Target sequence (a periplasmic protein from Campylobacter concisus, possibly a single domain): MNKIRFLVMLLFIVCSTYAKDINLTGFYKNEPCNISIEITKNTNKAKYFYKIVDNNQTKSQGYISSIKSNGEGEFYIKFKKIDGMYENGSIVIQNYGNSMNEYNHFEDCDSKYLKFDK

Starting binder (a 92-residue minibinder): DDREELRRIVLDYLEALREFRILKVLRRARQGDRDGERDLEDVAYAYRFARFELADRIEESDESLEELREFALRRVIPSDDVDEFREYAAEL

The two are predicted to dock like this:
């Protein structure tokens, strides 16, 4: 009596879901203005801690309060009052505002948008 | 519904702002007034930041269409060009 055993012949189509998690950890530098952003992950709080240093002085530090994705690999990041954008392993910060919302985060730096590379 | 329609209208307006800003940059670069490549990069960043900021405002606040348009205008268009944009937009 022959039994036809249909073993597992199904090609399991593993839906490779691209991981939506981003790893922001690292050291990012804007060389022209001598500004850096160091991001570390606190394992106890599952949150990112950032430290922005301007000419060897801590400018801002704390936990990243908001990370929003546009679904296309860009992330809007809030470093307290400083807004940034993460793309392709770099961070971009808007340095100064406009006539309706005047600010200047890094007064010795001329550029409106500052790119920080690993 | 009303929030989704508001979002669509505001984002279409933001696109019009971006297009106008690009045209101004290209015209000034042709005249030799400004660095066209740097200015186009600034427009791109201004648009991308504004898109995130507007999405937040629409979701989190009761701002009117006019208030959202004013925010977008001031976010993307340099103060010197605002009057010219308003004339451009009057045809839209």
């Amino acid at each position: 009596m022959n039994k036809i055993r249909f073993l597992v012949m199904l090609l399991f189509i593993v839906c490779s879901t691209y991981a939506k998690d981003i790893n922001l950890t690292g050291f990012y530098k804007n060389e022209p203005c001598n500004i850096s952003i160091e991001i570390t992950k606190n394992t106890n709080k599952a949150k990112y801690f950032y430290k922005i240093v301007d000419n060897n002085q801590t400018k801002s530090q704390g936990y990243i309060s908001s990370i929003k994705s546009n679904g296309e690999g860009e992330f809007y990041i809030k470093f307290k009052k400083i807004d940034g954008m993460y793309e392709n392993g770099s961070i971009v910060i808007q340095n100064y505002g406009n006539s309706m919302n005047e600010y200047n985060h890094f007064e010795d730096c001329d550029s409106k948008y500052l790119k920080f590379d690993k | 519904d009303d929030r989704e329609e508001l979002r669509r209208i505001v984002l279409d307006y933001l696109e019009a702002l971006r297009e106008f800003r690009i045209l101004k940059v290209l015209r000034r670069a042709r005249q030799g007034d400004r660095d066209g490549e740097r200015d186009l990069e600034d427009v791109a960043y201004a648009y991308r930041f504004a898109r995130f900021e507007l999405a937040d405002r629409i979701e989190e606040s009761d701002e009117s269409l006019e208030e959202l348009r004013e925010f977008a205008l001031r976010r993307v268009i340099p103060s010197d060009d605002v009057d010219e944009f308003r004339e451009y937009a009057a045809e839209l």

The site lies across the target's strands and neighbouring loops. It combines aromatic and nonpolar residues (Y76, M85, V92, Y113) with acidic ones (E74, D83, E87), a basic K68, a polar Q94 and a loop running through N98, S99 and M100. The binder starts with helix 2 against the strands, while helices 3 and 4 reach that loop. All structures and effects on binding are computed, not measured. Each variant is built on the best design so far and compared with it.

R48K+R74H is worth a look, because it is predicted to improve binding. In helix 2, lysine keeps the arginine's salt bridges to target E74 and E87 and its contact with M85, and also lies against E74. In helix 3, histidine keeps the backbone hydrogen bond to target N98 and the contact with M100. So little changes that the contacts do not explain the gain or assign it to either edit. Both are carried forward.

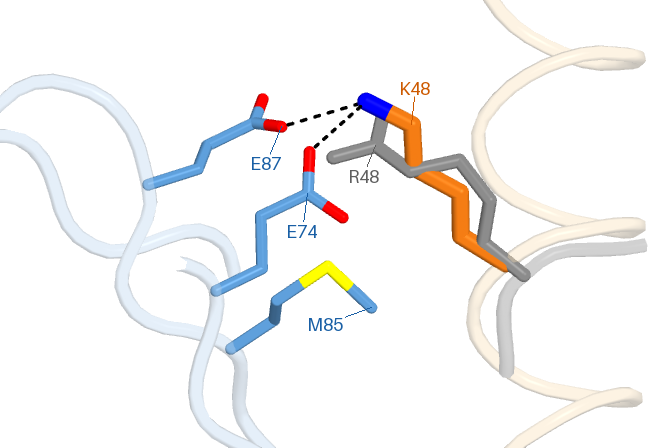
R48K beside target E74, M85 and E87, with the old side chain gray, the new one orange and target residues blue. Each close-up shows one of several predicted models, with close polar atoms joined by dashes; the text goes by what most predictions agree on, which may be fewer bonds.

The computed verdict on A46S+R75Q is improved binding. The helix 2 alanine only grazes target Y113, whereas serine rests against it and makes a backbone hydrogen bond. In helix 3, glutamine retains the arginine's hydrogen bond to target Q94 but not the one to Y113, and binder E70 gains contact with target M100. Either edit could contribute, and both enter the best design so far.

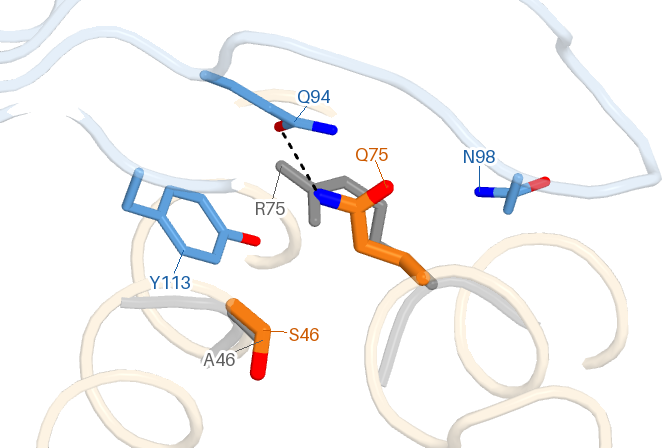
R75Q and A46S with target Q94, N98 and Y113.

Here is what F49L+Q75L does in the model: it lowers affinity sharply. Beforehand, binder F49 in helix 2 covers target Y76, D83, G84, M85, V92, Q94 and Y113, and binder Q75 hydrogen bonds to Q94. Afterward, the binder cannot be placed reliably, so the new contacts are unknown. Losing a broad ring and a polar group together plausibly undermines the interface. Neither edit is kept.

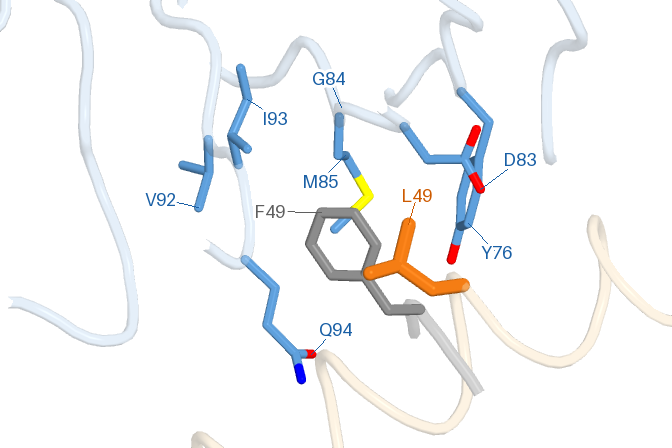
F49L with target Y76, D83, G84, M85, V92, I93 and Q94.

In the D42L+D56N variant, the predicted interaction is about the same. Both positions are in helix 2. Leucine rests on target Y113 as the aspartate did, and asparagine stays against target K68, with a hydrogen bond replacing the salt bridge. Unless the edits offset each other, neither negative charge seems essential. The best design so far stands.

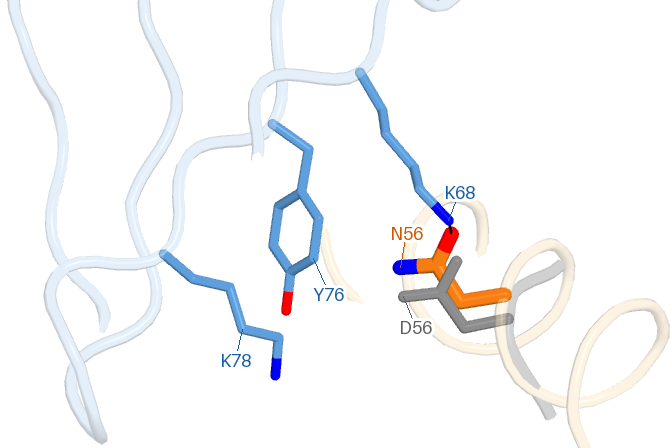
D56N with target K68, Y76 and K78.

S46E+K48V merits a look, because it is predicted to impair binding. Glutamate stays against target Y113 and gains a salt bridge to K112, but loses the serine's backbone hydrogen bond. Valine touches target E74 and M85 yet cannot form the lysine's salt bridges to E74 and E87. Binder Y45 also trades its hydrogen bond and contact with E87 for contact with M85. The new charge pair apparently fails to offset these losses, and the variant is dropped.

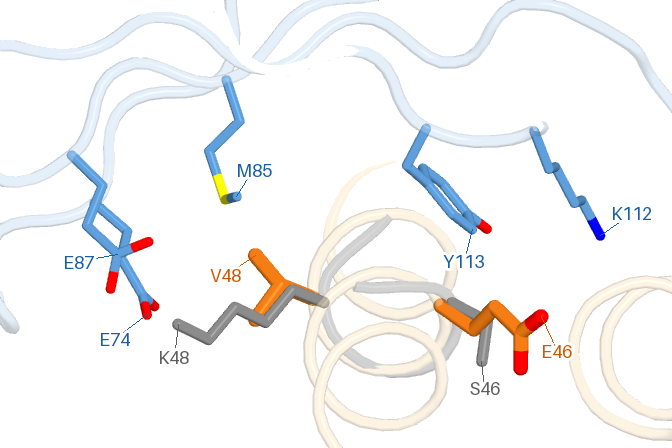
K48V and S46E with target E74, M85, E87, K112 and Y113.

For D56S, the computed verdict is stronger binding. The aspartate's salt bridge and close contact with target K68 give way to just a hydrogen bond. Binder F52 takes up contact with target E74 as K48 eases off it, and binder E53 no longer sits close to the like-charged target D83. Since asparagine brought no gain in its paired variant, serine's smaller size may be what lets the helix settle. D56S is carried forward.

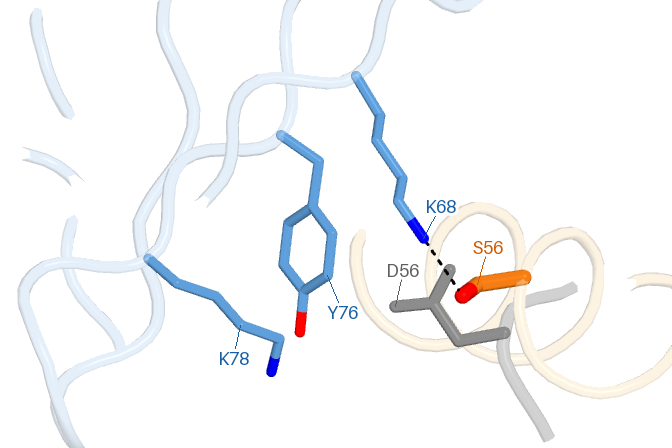
D56S with target K68, Y76 and K78.

Here is the modelled effect of S61G+H74Y: affinity stays about level. Binder position 61 lies in a loop and has no lasting target contact with either residue. Tyrosine repeats the histidine's backbone hydrogen bond to target N98 and contact with M100, consistent with a backbone bond tolerating different side chains. Binder S79 gains a hydrogen bond to target S99, while binder E60 loses its salt bridge to K68. The pair is not adopted.

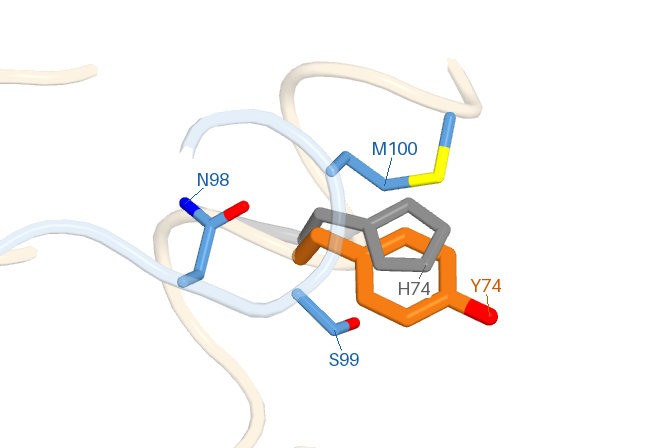
H74Y with target N98, S99 and M100.

In the Q75H variant, the predicted interaction is weakened. The glutamine's hydrogen bond to target Q94 disappears, and histidine only skims Q94, N98, K112 and Y113. A rigid ring may be less able than a flexible amide side chain to position its polar atoms here. Glutamine stays.

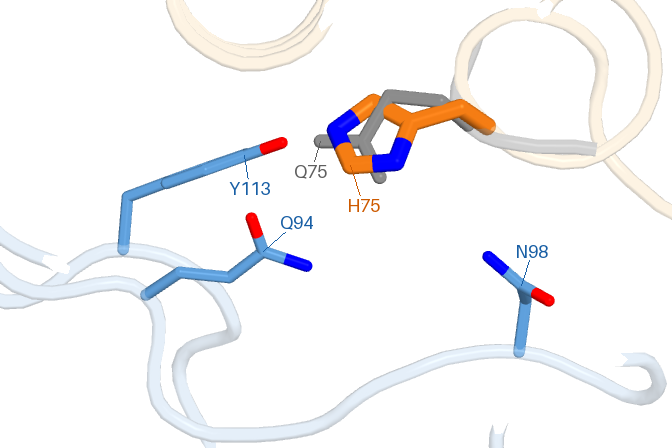
Q75H with target Q94, N98 and Y113.

K48M+F49L is worth examining, because it is expected to impair binding. The edits remove the charge that pairs with target E74 and E87 and the ring that spans Y76, M85, V92 and Y113. The binder adopts a different pose, in which neither new residue holds a consistent contact. These neighbours probably help fix helix 2 in place, although their roles are not separated here. Both edits are discarded.

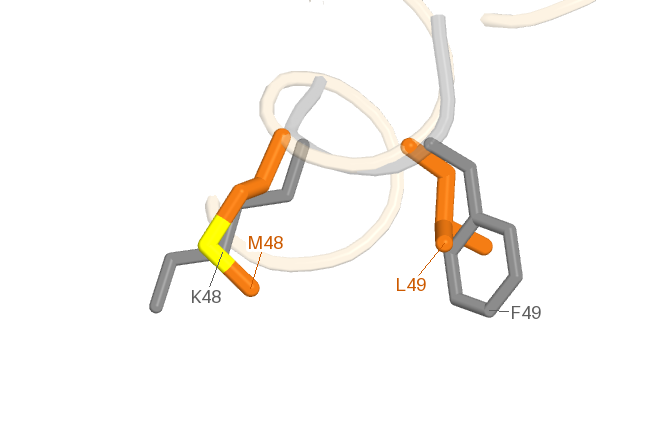
F49L and K48M, with the old binder laid onto the new pose and no target residue close enough to draw.

The computed verdict on F52H is essentially unchanged binding. Phenylalanine in helix 2 touches target N70, E74, F75, Y76 and M85, while histidine meets only K68 and Y76. Binder K48 gains a backbone hydrogen bond to Y76 and Y45 reaches M85, but hydrogen bonds from binder S46 to Y113 and E53 to Y76 are lost. The gains and losses may balance, suggesting that this position tolerates a more polar ring. F52 is retained.

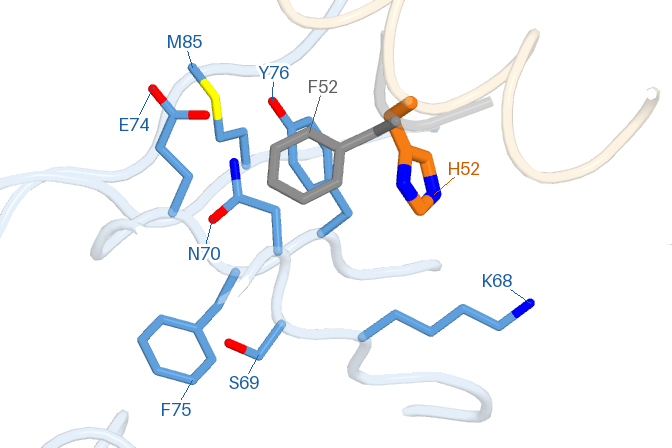
F52H with target K68, S69, N70, E74, F75, Y76 and M85.

Here is what F49L+S79N is predicted to do: it lowers affinity greatly. Leucine keeps contact with target Y76 and Y113 but loses D83, G84, M85, V92 and Q94. In helix 4, asparagine brushes target S99 just as serine did. Binder E53 also comes close to the like-charged D83. Every variant containing F49L has fared worse, which points to leucine covering too little of this surface, though it is never tested alone. The variant is rejected.

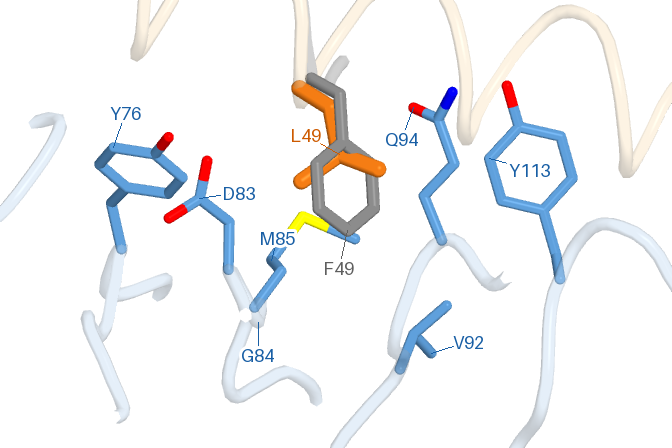
F49L with target Y76, D83, G84, M85, V92, Q94 and Y113.

With K48E, the modelled interaction is weakened. Contact with target M85 survives, but the salt bridges to E74 and E87 are gone, and the new carboxylate sits near that of E74. Binder S46 also loses its backbone hydrogen bond to target Y113. Together with the valine and methionine variants, this single edit suggests that the acidic patch favors a positive partner. Lysine stays.

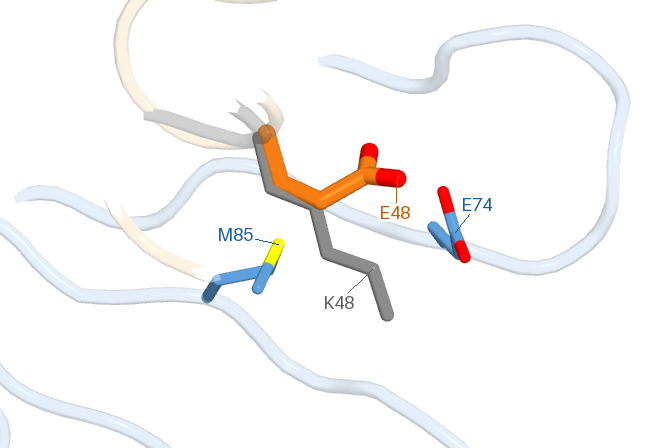
K48E near target E74 and M85, with the old binder laid onto the new pose.

Q75R deserves a look, because it is predicted to impair binding severely. Restoring the starting arginine preserves the hydrogen bond to target Q94, so that bond does not explain the result. Elsewhere, binder S46 loses its close fit with Y113, F49 leaves Q94, and E53 loses its hydrogen bond to Y76 and approaches D83. The longer, charged side chain may disturb the seating of helix 2. Glutamine is kept.

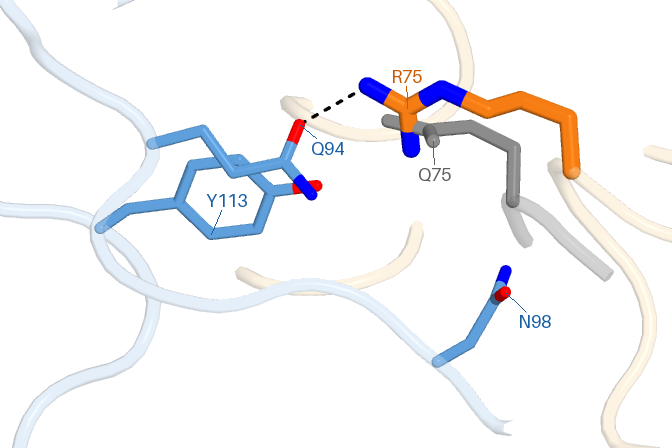
Q75R with target Q94, N98 and Y113.

The computed verdict on Y45W+Q75L is much reduced binding. Tryptophan in helix 2 keeps contact with target V92 and Y113 and adds M85, but loses the tyrosine's hydrogen bond to E87. Leucine gives up the bond to target Q94 and merely grazes N98. Binder E53 also loses its links to target Y76 and K78. Added nonpolar contact seems a poor exchange for these polar interactions, and neither edit is kept.

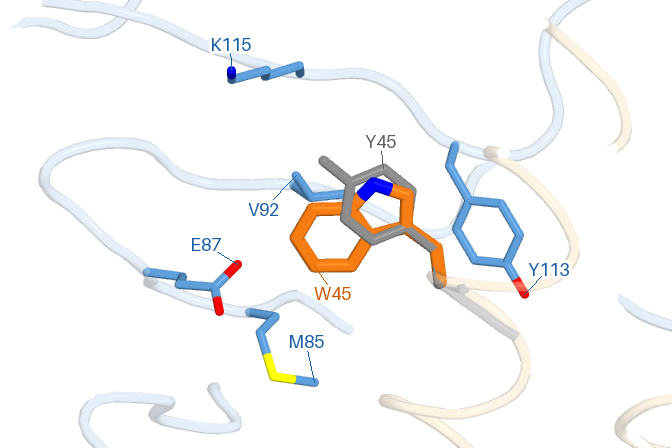
Y45W with target M85, E87, V92, Y113 and K115.

Here is the expected effect of G36L+S79P: affinity falls steeply. Binder position 36, in helix 2, has no persistent target contact before or after, and proline loses the serine's faint contact with target S99. The pose shifts, and binder E53 parts from target Y76 and K78. Direct contacts at the edited positions explain little, but proline could distort helix 4, or leucine could crowd the binder's own fold. The variant is set aside.

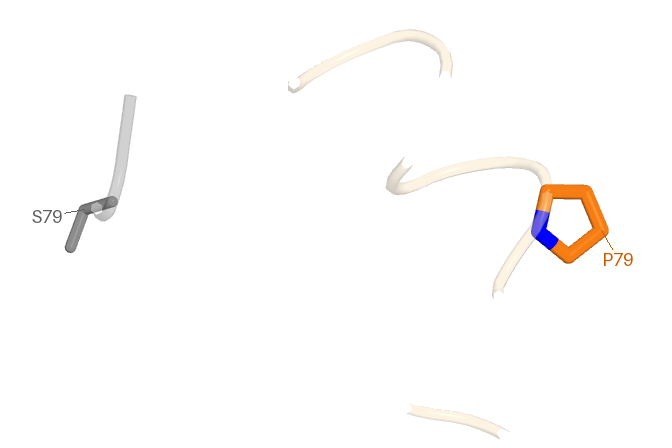
S79P, with the old binder laid onto the new pose and no target residue close enough to draw.

In the D42Y+S46F variant, the predicted interaction is greatly weakened. Both new rings touch target Y113, and phenylalanine also reaches K112, but the serine's backbone hydrogen bond is lost. Further along the helix, binder F52 leaves target E74 and F75, and E53 loses its bond to Y76. The extra bulk around Y113 may nudge helix 2 out of position. Neither edit is carried forward.

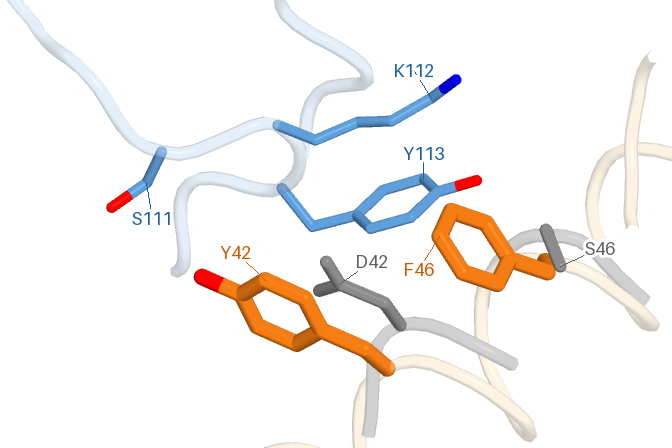
S46F and D42Y with target S111, K112 and Y113.

S46I+E53Q is worth examining, because it is predicted to impair binding substantially. Isoleucine touches target Y113 without the backbone hydrogen bond. At position 53 in helix 2, the glutamate's hydrogen bond to target Y76 and salt bridge to K78 are replaced by hydrogen bonds to D83 and Q94. Binder S56 also releases K68, and F52 again leaves target E74 and F75. The edits are not separable, but every variant that enlarges S46 has lost ground. Both are dropped.

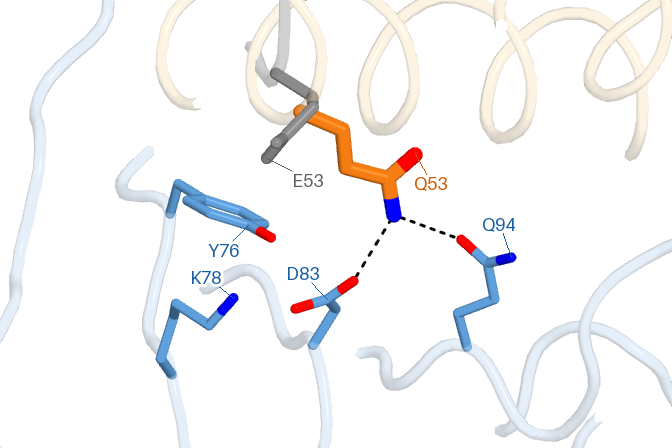
E53Q with target Y76, K78, D83 and Q94.

The computed verdict on E53R+S61G is improved binding. Arginine keeps the hydrogen bond to target Y76, adds one to Q94, and pairs with D83 instead of K78, so a position prone to repulsion now attracts. Binder Q75 loses its bond to Q94, and E60 its salt bridge to K68. Glycine 61 again has no lasting target contact and brought no gain alongside H74Y, making arginine the likelier cause, though it is not isolated. Both edits are kept.

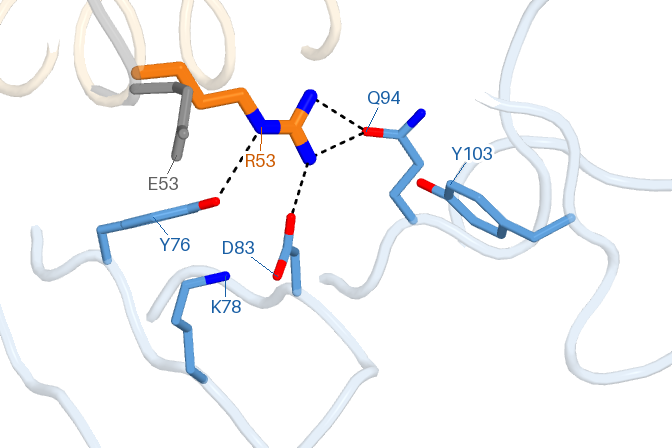
E53R with target Y76, K78, D83, Q94 and Y103.

This last variant is the best design overall, carrying A46S+R48K+E53R+D56S+S61G+R74H+R75Q. Its interface is modelled with confidence, and it is predicted to bind far better than the starting design.

Final binder: DDREELRRIVLDYLEALREFRILKVLRRARQGDRDGERDLEDVAYSYKFARFRLASRIEEGDESLEELREFALHQVIPSDDVDEFREYAAEL

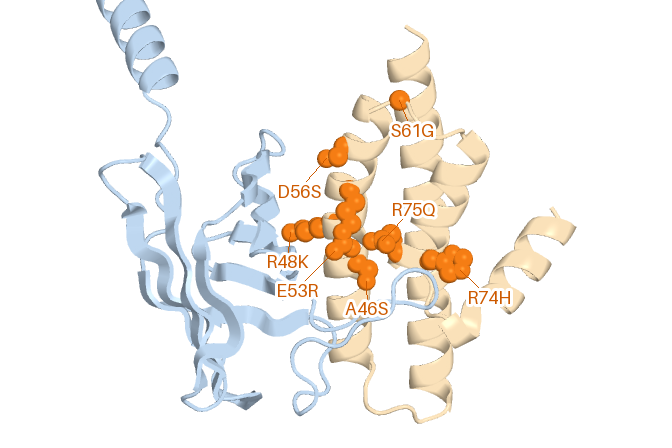
The whole final complex, with the target pale blue, the binder pale orange and side chains that differ from the start as orange spheres.

The predictions favor an interface carried by helix 2, with an aromatic core flanked by positive charges. Binder F49 spreads over target Y76, M85, V92 and Y113, Y45 adds a ring and a hydrogen bond to E87, and position 52 accepts phenylalanine or histidine. Lysine at 48 suits target E74 and E87, and arginine at 53 suits D83. Small polar serines are favored at 46, beside target Y113, and at 56, beside K68. In helix 3, binder E70 and H74 meet the loop at target M100. Glutamine is the preferred residue tried at 75, although its bond to Q94 is absent from the final model.

The predictions disfavor a neutral or acidic residue at binder position 48, leucine at 49, larger side chains at 46, and histidine, arginine or leucine at 75. Tryptophan at 45, and leucine at 36 with proline at 79, also appear only in much poorer variants. Much of this evidence comes from paired edits, and the clearest single-edit support is for K48, S56 and Q75.